Q: The target is a protein with a HicB-like antitoxin domain. Where does the starting antibody Fv sit on it?

Target: MRKVIQFSIYKGDLYYVAEGINIPVVTQGKTLDELINNLKEALQLFLEDEDLSKYDIQTNPAIIANIELNNLIYA

Starting Fv: VH: QVQLVQSGAEVKKPGSSVKVSCKASGGSFKKHDVHWVRQAPGQGLEWIGRINPYSGNTNYNQKFKGRATITADKSTSTAYMELSSLRSEDTAVYYCARLRVVRSEGSHYWGQGTLVTVSS VL: QIQLTQSPSSLSASVGDRVTITCSASSSVPLFYWYQQKPGKAPKAWIYYTSNLQSGVPSRFSGSGSGTDYTLTISSLQPEDFATYYCQQLEGYRATFGGGTKVEIK

Predicted structure:
């Protein structure tokens, strides 16, 4: 079975946090845009430095992020 | 096994600049994000900035923005930190380090340090 | 940017003492580390991700904390433990360090 890179994204106290589910990358940003930019950079360095097969991740993997929304009321 | 080897000690006059190098060597070489940290005599660790050697993206401690310039040469696996307008309080040991944004062991490596002395 | 306030700045202790060092962050952080540094040497990674010991670090060391408050504890101080300890966090790619705690022989 092939696996993709998976992240969980949530808001902490003052910072958005992205935590890898199947890789050990963790980063944060003051805004969601900053977080996404930091995540892209962290992933690029991680992919240059790591053998993805040890994480059971396919070549040229898709990236899936689950974003926790804190809104309590929907239309 | 990755090693970070820095250039030798320097003695500088106030108002001049210094450029410290940091070469990654040993084992299976991989390109790494490079951070610069200094330590004045008897003082703590102070982060200067970092560079992604592939993108050239940098981030600086605001204290050093305008005086510090961090660069990298991908072909030689060498990063550089240049500090301009030197003052006596810039006397410190300057370290390069690999500090990765991961929750796992084994991703934090430091160079041996480079003493920069600025005579007042 | 996140600031780390480390306490105490120095302490004197005897072999066998329990030592506690604290580090407070100005806001919560996901990545938190401790370093040990001996005179004339580069800092050594000691505790990663709040509570995990680097390989080779004795089990008398422990780390704990969450949110803004973090602690390094040495349960029974040994002669080789006299050093300066630093906390450190990563905010994106920006790093900050605590001011350090020098542990000295009483």

A: The modelled site spans strands and loops, including target Tyr15 and Pro24 through Gln28, and a helical face running from Asn38 to Asp49. Every structure and outcome here reflects a computed view of the interface, with nothing measured in a lab. Numbering is sequential along each chain.

Q: What is the predicted binding consequence of histidine in place of heavy-chain Arg100?

A: Decline. In the parent, meaning the best design so far, this CDR-H3 arginine lies against target Phe46 and forms salt bridges with Asp49 and Glu50. The variant cannot be placed reliably, but a shorter, mostly neutral histidine would probably serve that acidic patch poorly.

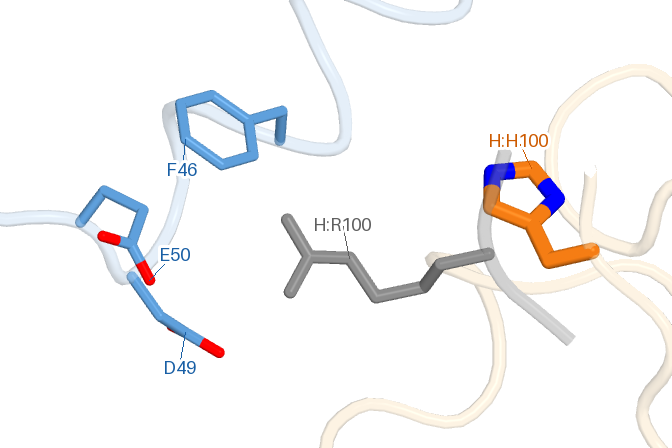
Histidine in place of heavy-chain Arg100, with the old side chain gray, the new one orange, and target Phe46, Asp49 and Glu50 blue. These views use one predicted model apiece and draw its polar contacts as dashes; only those that persist from model to model count as bonds in the text.

Q: How does predicted affinity change with tyrosine in place of heavy-chain Lys30 and phenylalanine in place of heavy-chain Asp33?

A: Predicted affinity holds steady. In CDR-H1, Lys30 has no lasting contact, and tyrosine only grazes target Leu45 and Glu48. Phenylalanine keeps the aspartate's contact with target Leu45 and adds Glu41. Elsewhere, light-chain Tyr93 gains a hydrogen bond while heavy-chain Arg98 loses its salt bridge to target Asp49, so the changes may cancel. The parent stays.

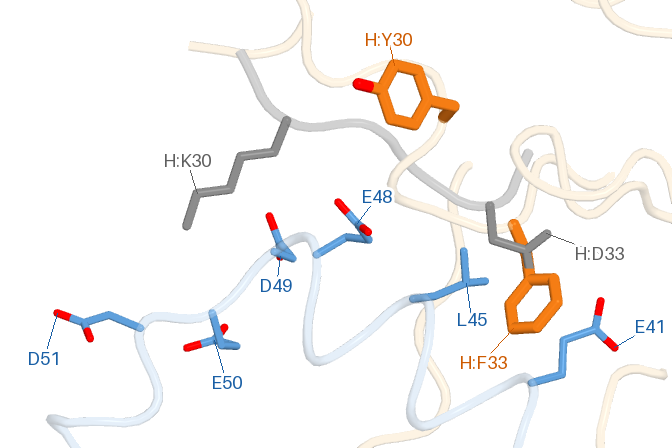
Tyrosine and phenylalanine in place of heavy-chain Lys30 and Asp33, with target Glu41, Leu45 and Glu48.

Q: By your best estimate, does isoleucine in place of heavy-chain Asp33, with leucine in place of light-chain Ser27, strengthen, weaken or preserve binding?

A: Preserves it, by this estimate. Isoleucine touches target Leu45 as aspartate does, and the CDR-L1 leucine reaches target Tyr15 as well as Leu14. Heavy-chain Lys30 also picks up target Glu48. The added contact brings no evident benefit, and neither mutation is kept.

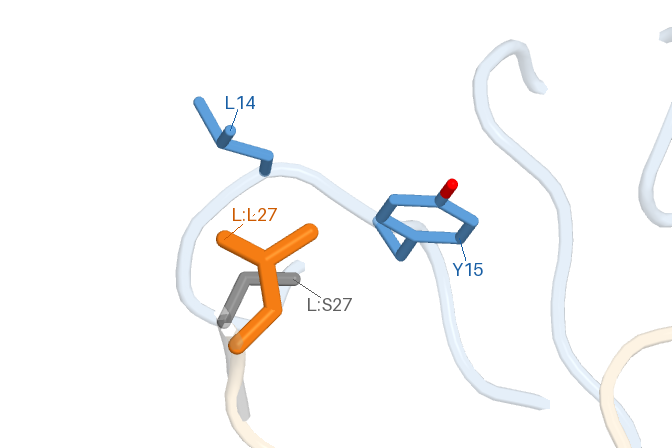
Leucine in place of light-chain Ser27, with target Leu14 and Tyr15.

Q: What is predicted for binding with isoleucine in place of light-chain Glu91?

A: Unchanged. This CDR-L3 position loses its hydrogen bond to target Tyr15 but still rests against Tyr15 and Gln28. New hydrogen bonds from light-chain Gly92 and Tyr93 may compensate. The parent keeps glutamate.

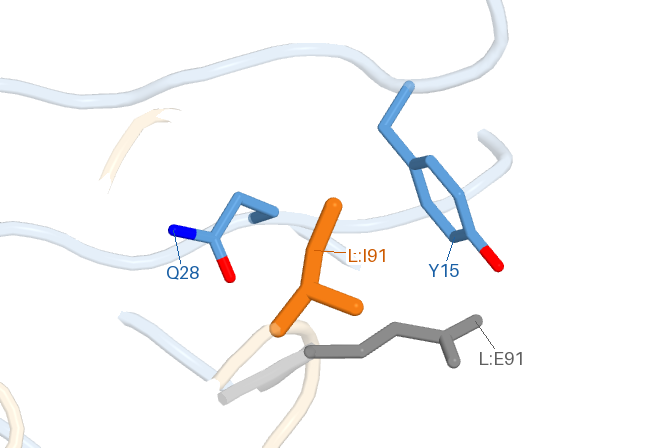
Isoleucine in place of light-chain Glu91, with target Tyr15 and Gln28.

Q: What happens to predicted affinity with leucine in place of heavy-chain Arg103?

A: Predicted affinity falls. This CDR-H3 arginine hydrogen-bonds to the backbone of target Gly20 and Ile23, pairs its own backbone with Pro24, and lies over Pro24 and Val26. The variant has no dependable placement, but leucine's side chain cannot donate hydrogen bonds, a likely cost.

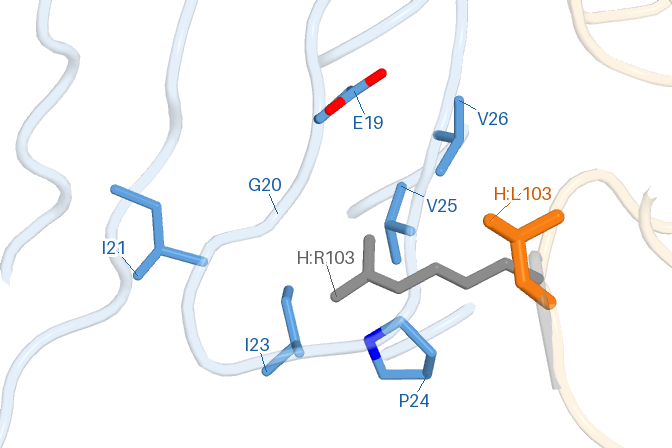
Leucine in place of heavy-chain Arg103, overlaid on the parent's pose, with target Gly20, Ile23, Pro24 and Val26.

Q: Would you expect histidines in place of heavy-chain Arg50 and light-chain Glu91 to strengthen, weaken or preserve binding?

A: Weaken it, by this estimate. In the parent, Arg50 in CDR-H2 forms a salt bridge with target Glu41, and light-chain Glu91 hydrogen-bonds to target Tyr15. Losing the charge pair is a plausible cause, but the new contacts are uncertain and the two effects cannot be separated.

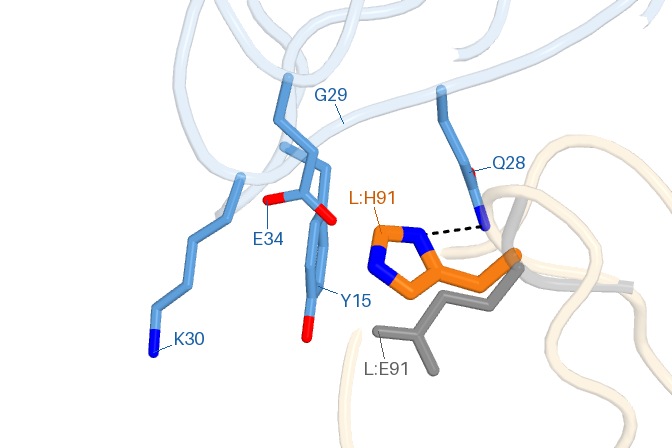
Histidine in place of light-chain Glu91, with target Tyr15 and Gln28.

Q: What verdict describes the predicted effect of proline in place of heavy-chain Arg50 and arginine in place of heavy-chain Ser104?

A: Decline. Proline cannot form the salt bridge to target Glu41, and arginine brings bulk and charge where a small CDR-H3 serine meets target Pro24. Without a trustworthy model of the complex, either could be responsible.

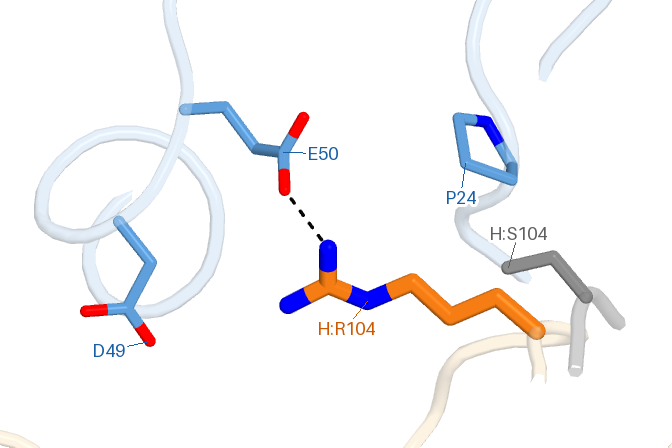
Arginine in place of heavy-chain Ser104, with target Pro24, Asp49 and Glu50.

Q: Describe the change in predicted affinity with phenylalanine in place of light-chain Tyr93.

A: Predicted affinity rises. The CDR-L3 tyrosine only brushes target Asn38 and Glu41, whereas phenylalanine settles against both and Ala42. Heavy-chain Asn57 also gains contact with target Glu41. Removing the hydroxyl probably lets the ring sit closer to the helix. This variant becomes the parent.

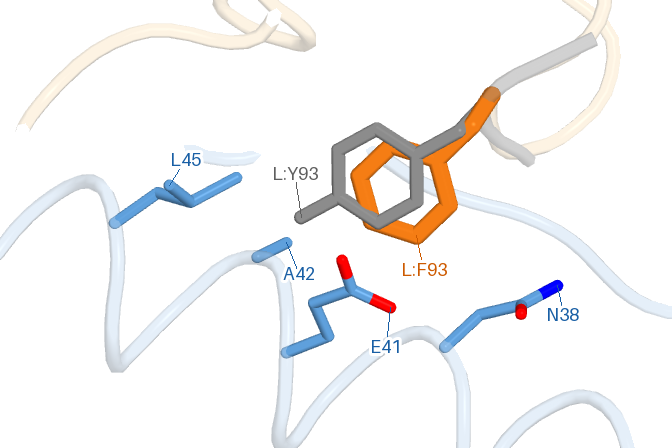
Phenylalanine in place of light-chain Tyr93, with target Asn38, Glu41, Ala42 and Leu45.

Q: What is your estimate for glutamine in place of heavy-chain Val101 and isoleucine in place of heavy-chain Val102?

A: Binding strengthens, by this estimate. Glutamine keeps the CDR-H3 backbone hydrogen bond with target Val26 and trades contact with Ala42 for a hydrogen bond to Thr27. Isoleucine touches target Pro24, where valine touches Val25 too, and light-chain Phe93 now reaches target Leu45. The new polar bond may help, though neither mutation is tested alone. Both carry forward.

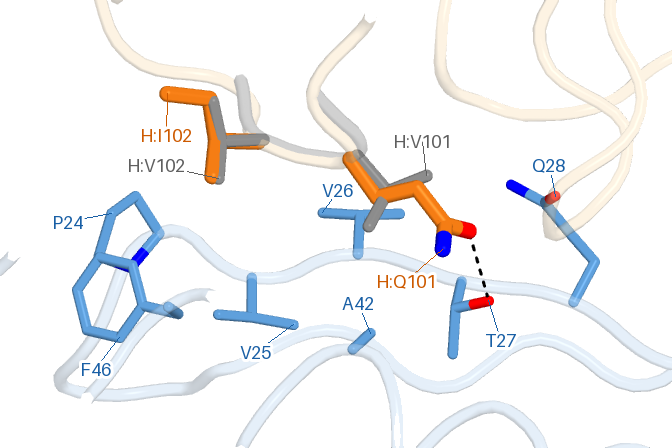
Glutamine and isoleucine in place of heavy-chain Val101 and Val102, with target Pro24 through Gln28 and Ala42.

Q: Briefly, what is the predicted consequence of proline in place of heavy-chain Gln101 and threonine in place of heavy-chain Ile102?

A: A steep decline. No convincing bound arrangement emerges, so the reasons are inferred. Proline cannot make glutamine's bond to target Thr27 and restricts the loop, while threonine puts a hydroxyl where isoleucine meets the nonpolar target Pro24.

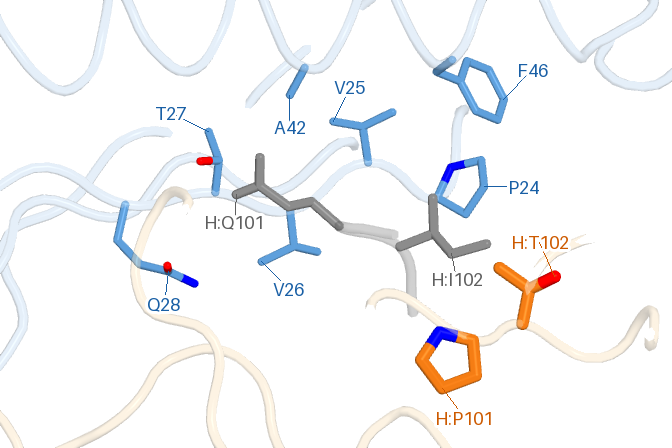
Proline and threonine in place of heavy-chain Gln101 and Ile102, overlaid on the parent's pose, with target Pro24 through Gln28.

Q: How does predicted affinity respond to valine in place of heavy-chain Ser104?

A: Predicted affinity stays level. Both residues rest on target Pro24, suggesting that the hydroxyl is dispensable and a small branched side chain fits. The parent is unchanged.

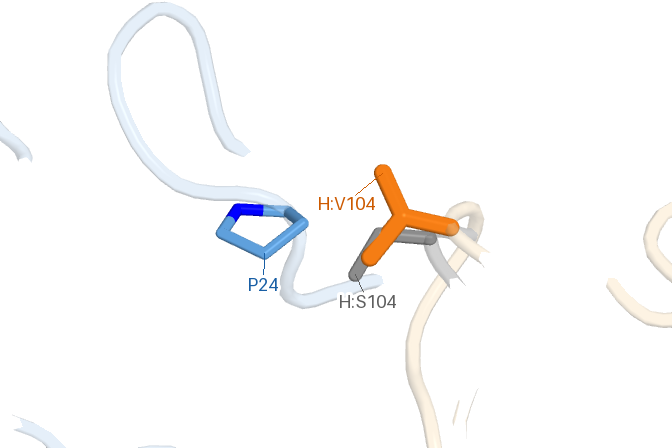
Valine in place of heavy-chain Ser104, with target Pro24.

Q: Does serine in place of heavy-chain Arg50, with proline in place of heavy-chain Ser104, strengthen, weaken or preserve binding?

A: Weakens it greatly, by this estimate. The variant's position on the target is unresolved. Serine cannot supply the charge that pairs with target Glu41, and proline may distort CDR-H3 beside target Pro24. Their shares of the loss are unknown.

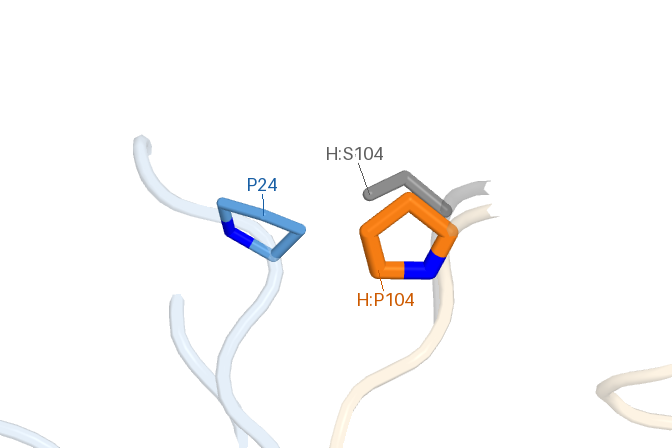
Proline in place of heavy-chain Ser104, with target Pro24.

Q: What is predicted for threonine in place of heavy-chain Ser104 and tyrosine in place of light-chain Ser28?

A: Improvement. Threonine maintains contact with target Pro24. In CDR-L1, tyrosine keeps the backbone hydrogen bond to target Asp13 but loses serine's side-chain bond. Neighbouring light-chain Ser27 now bonds to target Asp13 and touches Tyr15, while light-chain Pro30 leaves target Gln28. The loop may be settling more favorably, but the contacts single out neither mutation. Both enter the parent.

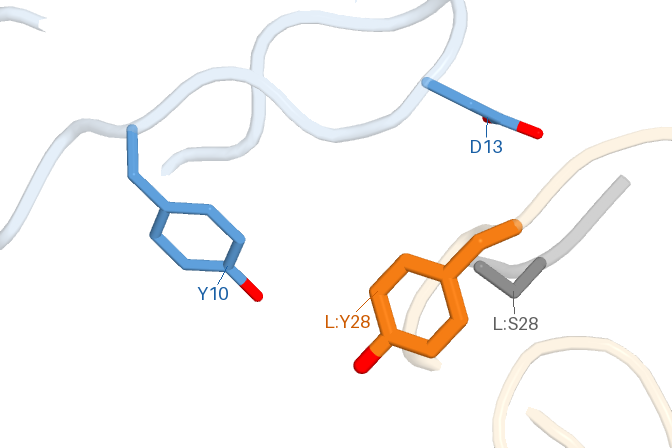
Tyrosine in place of light-chain Ser28, with target Tyr10 and Asp13.

Q: What change in predicted affinity follows serines in place of heavy-chain Lys30 and Arg103?

A: Predicted affinity drops. Position 30 has no stable contact either way. Ser103 keeps the backbone pairing with target Pro24 and adds a side-chain bond there, but loses arginine's bonds to target Gly20 and Ile23 and its cover of Pro24 and Val26. The salt bridge from heavy-chain Arg100 to target Glu50 also goes. Arginine's lost reach is the likelier cause, consistent with the leucine variant.

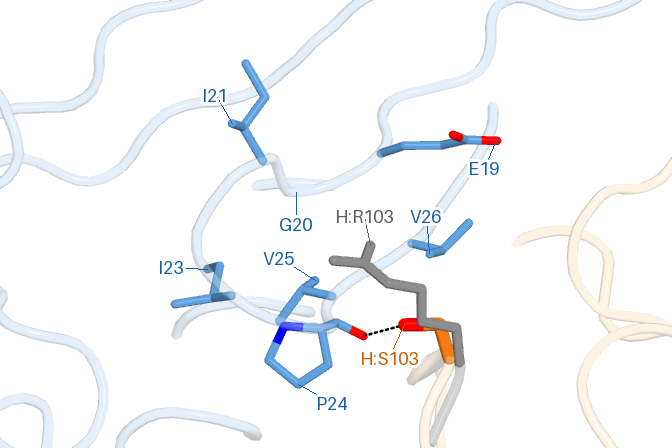
Serine in place of heavy-chain Arg103, with target Gly20, Ile23, Pro24 and Val26.

Q: What is your best estimate for valines in place of heavy-chain Ile102 and light-chain Leu31?

A: Binding weakens, by this estimate. In the current parent, Ile102 touches target Pro24, Val25 and Phe46, and Leu31 in CDR-L1 touches target Val26. The valines retain all these partners, so the contacts leave the decline unexplained. Smaller side chains may simply fit less snugly.

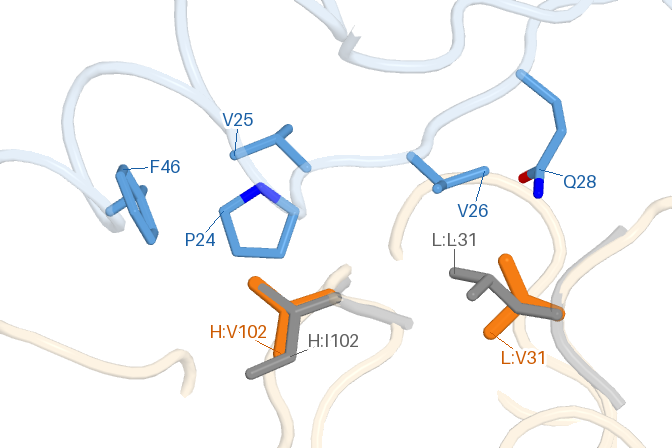
Valines in place of heavy-chain Ile102 and light-chain Leu31, with target Pro24, Val25, Val26 and Phe46.

Q: What is the predicted consequence of proline in place of heavy-chain Gln101 alone?

A: Decline. The backbone hydrogen bond with target Val26 survives, but the bond to Thr27 disappears, and heavy-chain Ile102 loses target Phe46. Glutamine probably contributes both a polar contact and a loop shape that positions its neighbour.

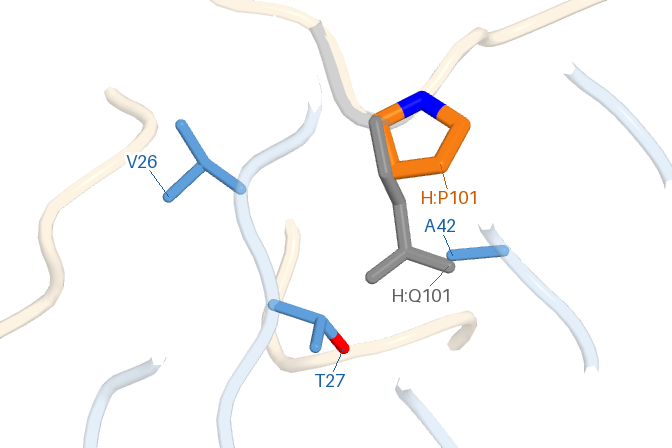
Proline in place of heavy-chain Gln101, with target Val26, Thr27 and Ala42.

Q: How does predicted affinity change with tyrosine in place of heavy-chain Ile102?

A: Predicted affinity falls sharply. Tyrosine leaves target Pro24, Val25 and Phe46 for Thr27, Glu41, Ala42 and Leu45, hydrogen-bonding to Glu41 and, through its backbone, Val26. Heavy-chain Asn52 loses target Leu45, and light-chain Val29 loses target Tyr15 and Gln28. The ring seems too large for isoleucine's niche, shifting the interface.

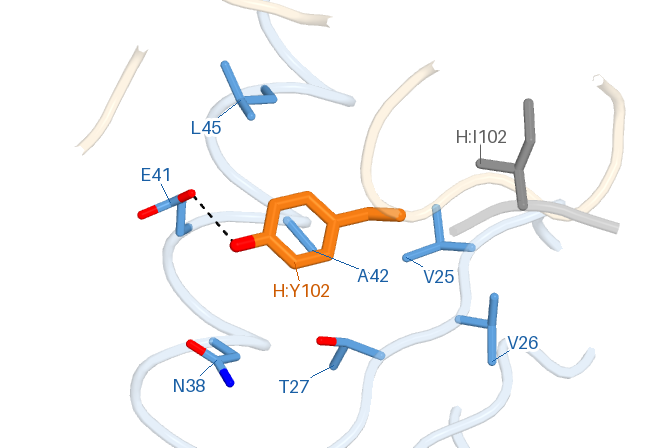
Tyrosine in place of heavy-chain Ile102, with the parent overlaid on the new pose, and target Thr27, Glu41, Ala42 and Leu45.

Q: Which design comes out best overall?

A: The one carrying heavy-chain Gln101, Ile102 and Thr104 with light-chain Tyr28 and Phe93. Its predicted binding is far better than the starting design's, with moderate confidence in the modelled interface.

Its sequence is: VH: QVQLVQSGAEVKKPGSSVKVSCKASGGSFKKHDVHWVRQAPGQGLEWIGRINPYSGNTNYNQKFKGRATITADKSTSTAYMELSSLRSEDTAVYYCARLRQIRTEGSHYWGQGTLVTVSS VL: QIQLTQSPSSLSASVGDRVTITCSASSYVPLFYWYQQKPGKAPKAWIYYTSNLQSGVPSRFSGSGSGTDYTLTISSLQPEDFATYYCQQLEGFRATFGGGTKVEIK

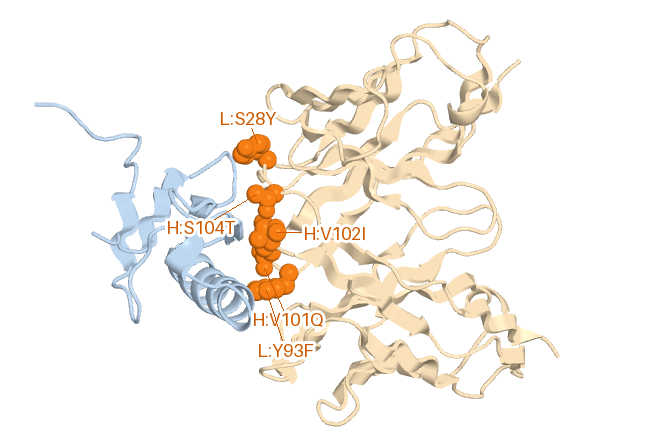
The whole final complex, with the target pale blue, the binder pale orange, and side chains that differ from the start as orange spheres.

Q: What does this target want from a binder?

A: The predictions favor a CDR-H3 that pairs its backbone with target Pro24 and Val26. On the heavy chain, they favor hydrogen-bonding glutamine at 101, a medium aliphatic residue such as isoleucine at 102, arginine reaching the target backbone at 103, and a small residue at 104. Heavy-chain Arg100 and probably Arg50 supply positive charge for target Glu50 and Glu41, though Arg50 is never changed alone.

On the light chain, they favor phenylalanine at 93 against the helix, and a CDR-L1 that meets target Asp13, Tyr15 and Val26. Heavy-chain 30 and 33 and light-chain 27 and 91 accept some hydrophobic replacements without predicted gain. The predictions argue against removing those three arginines, putting proline at heavy-chain 101, or placing a ring as large as tyrosine at heavy-chain 102.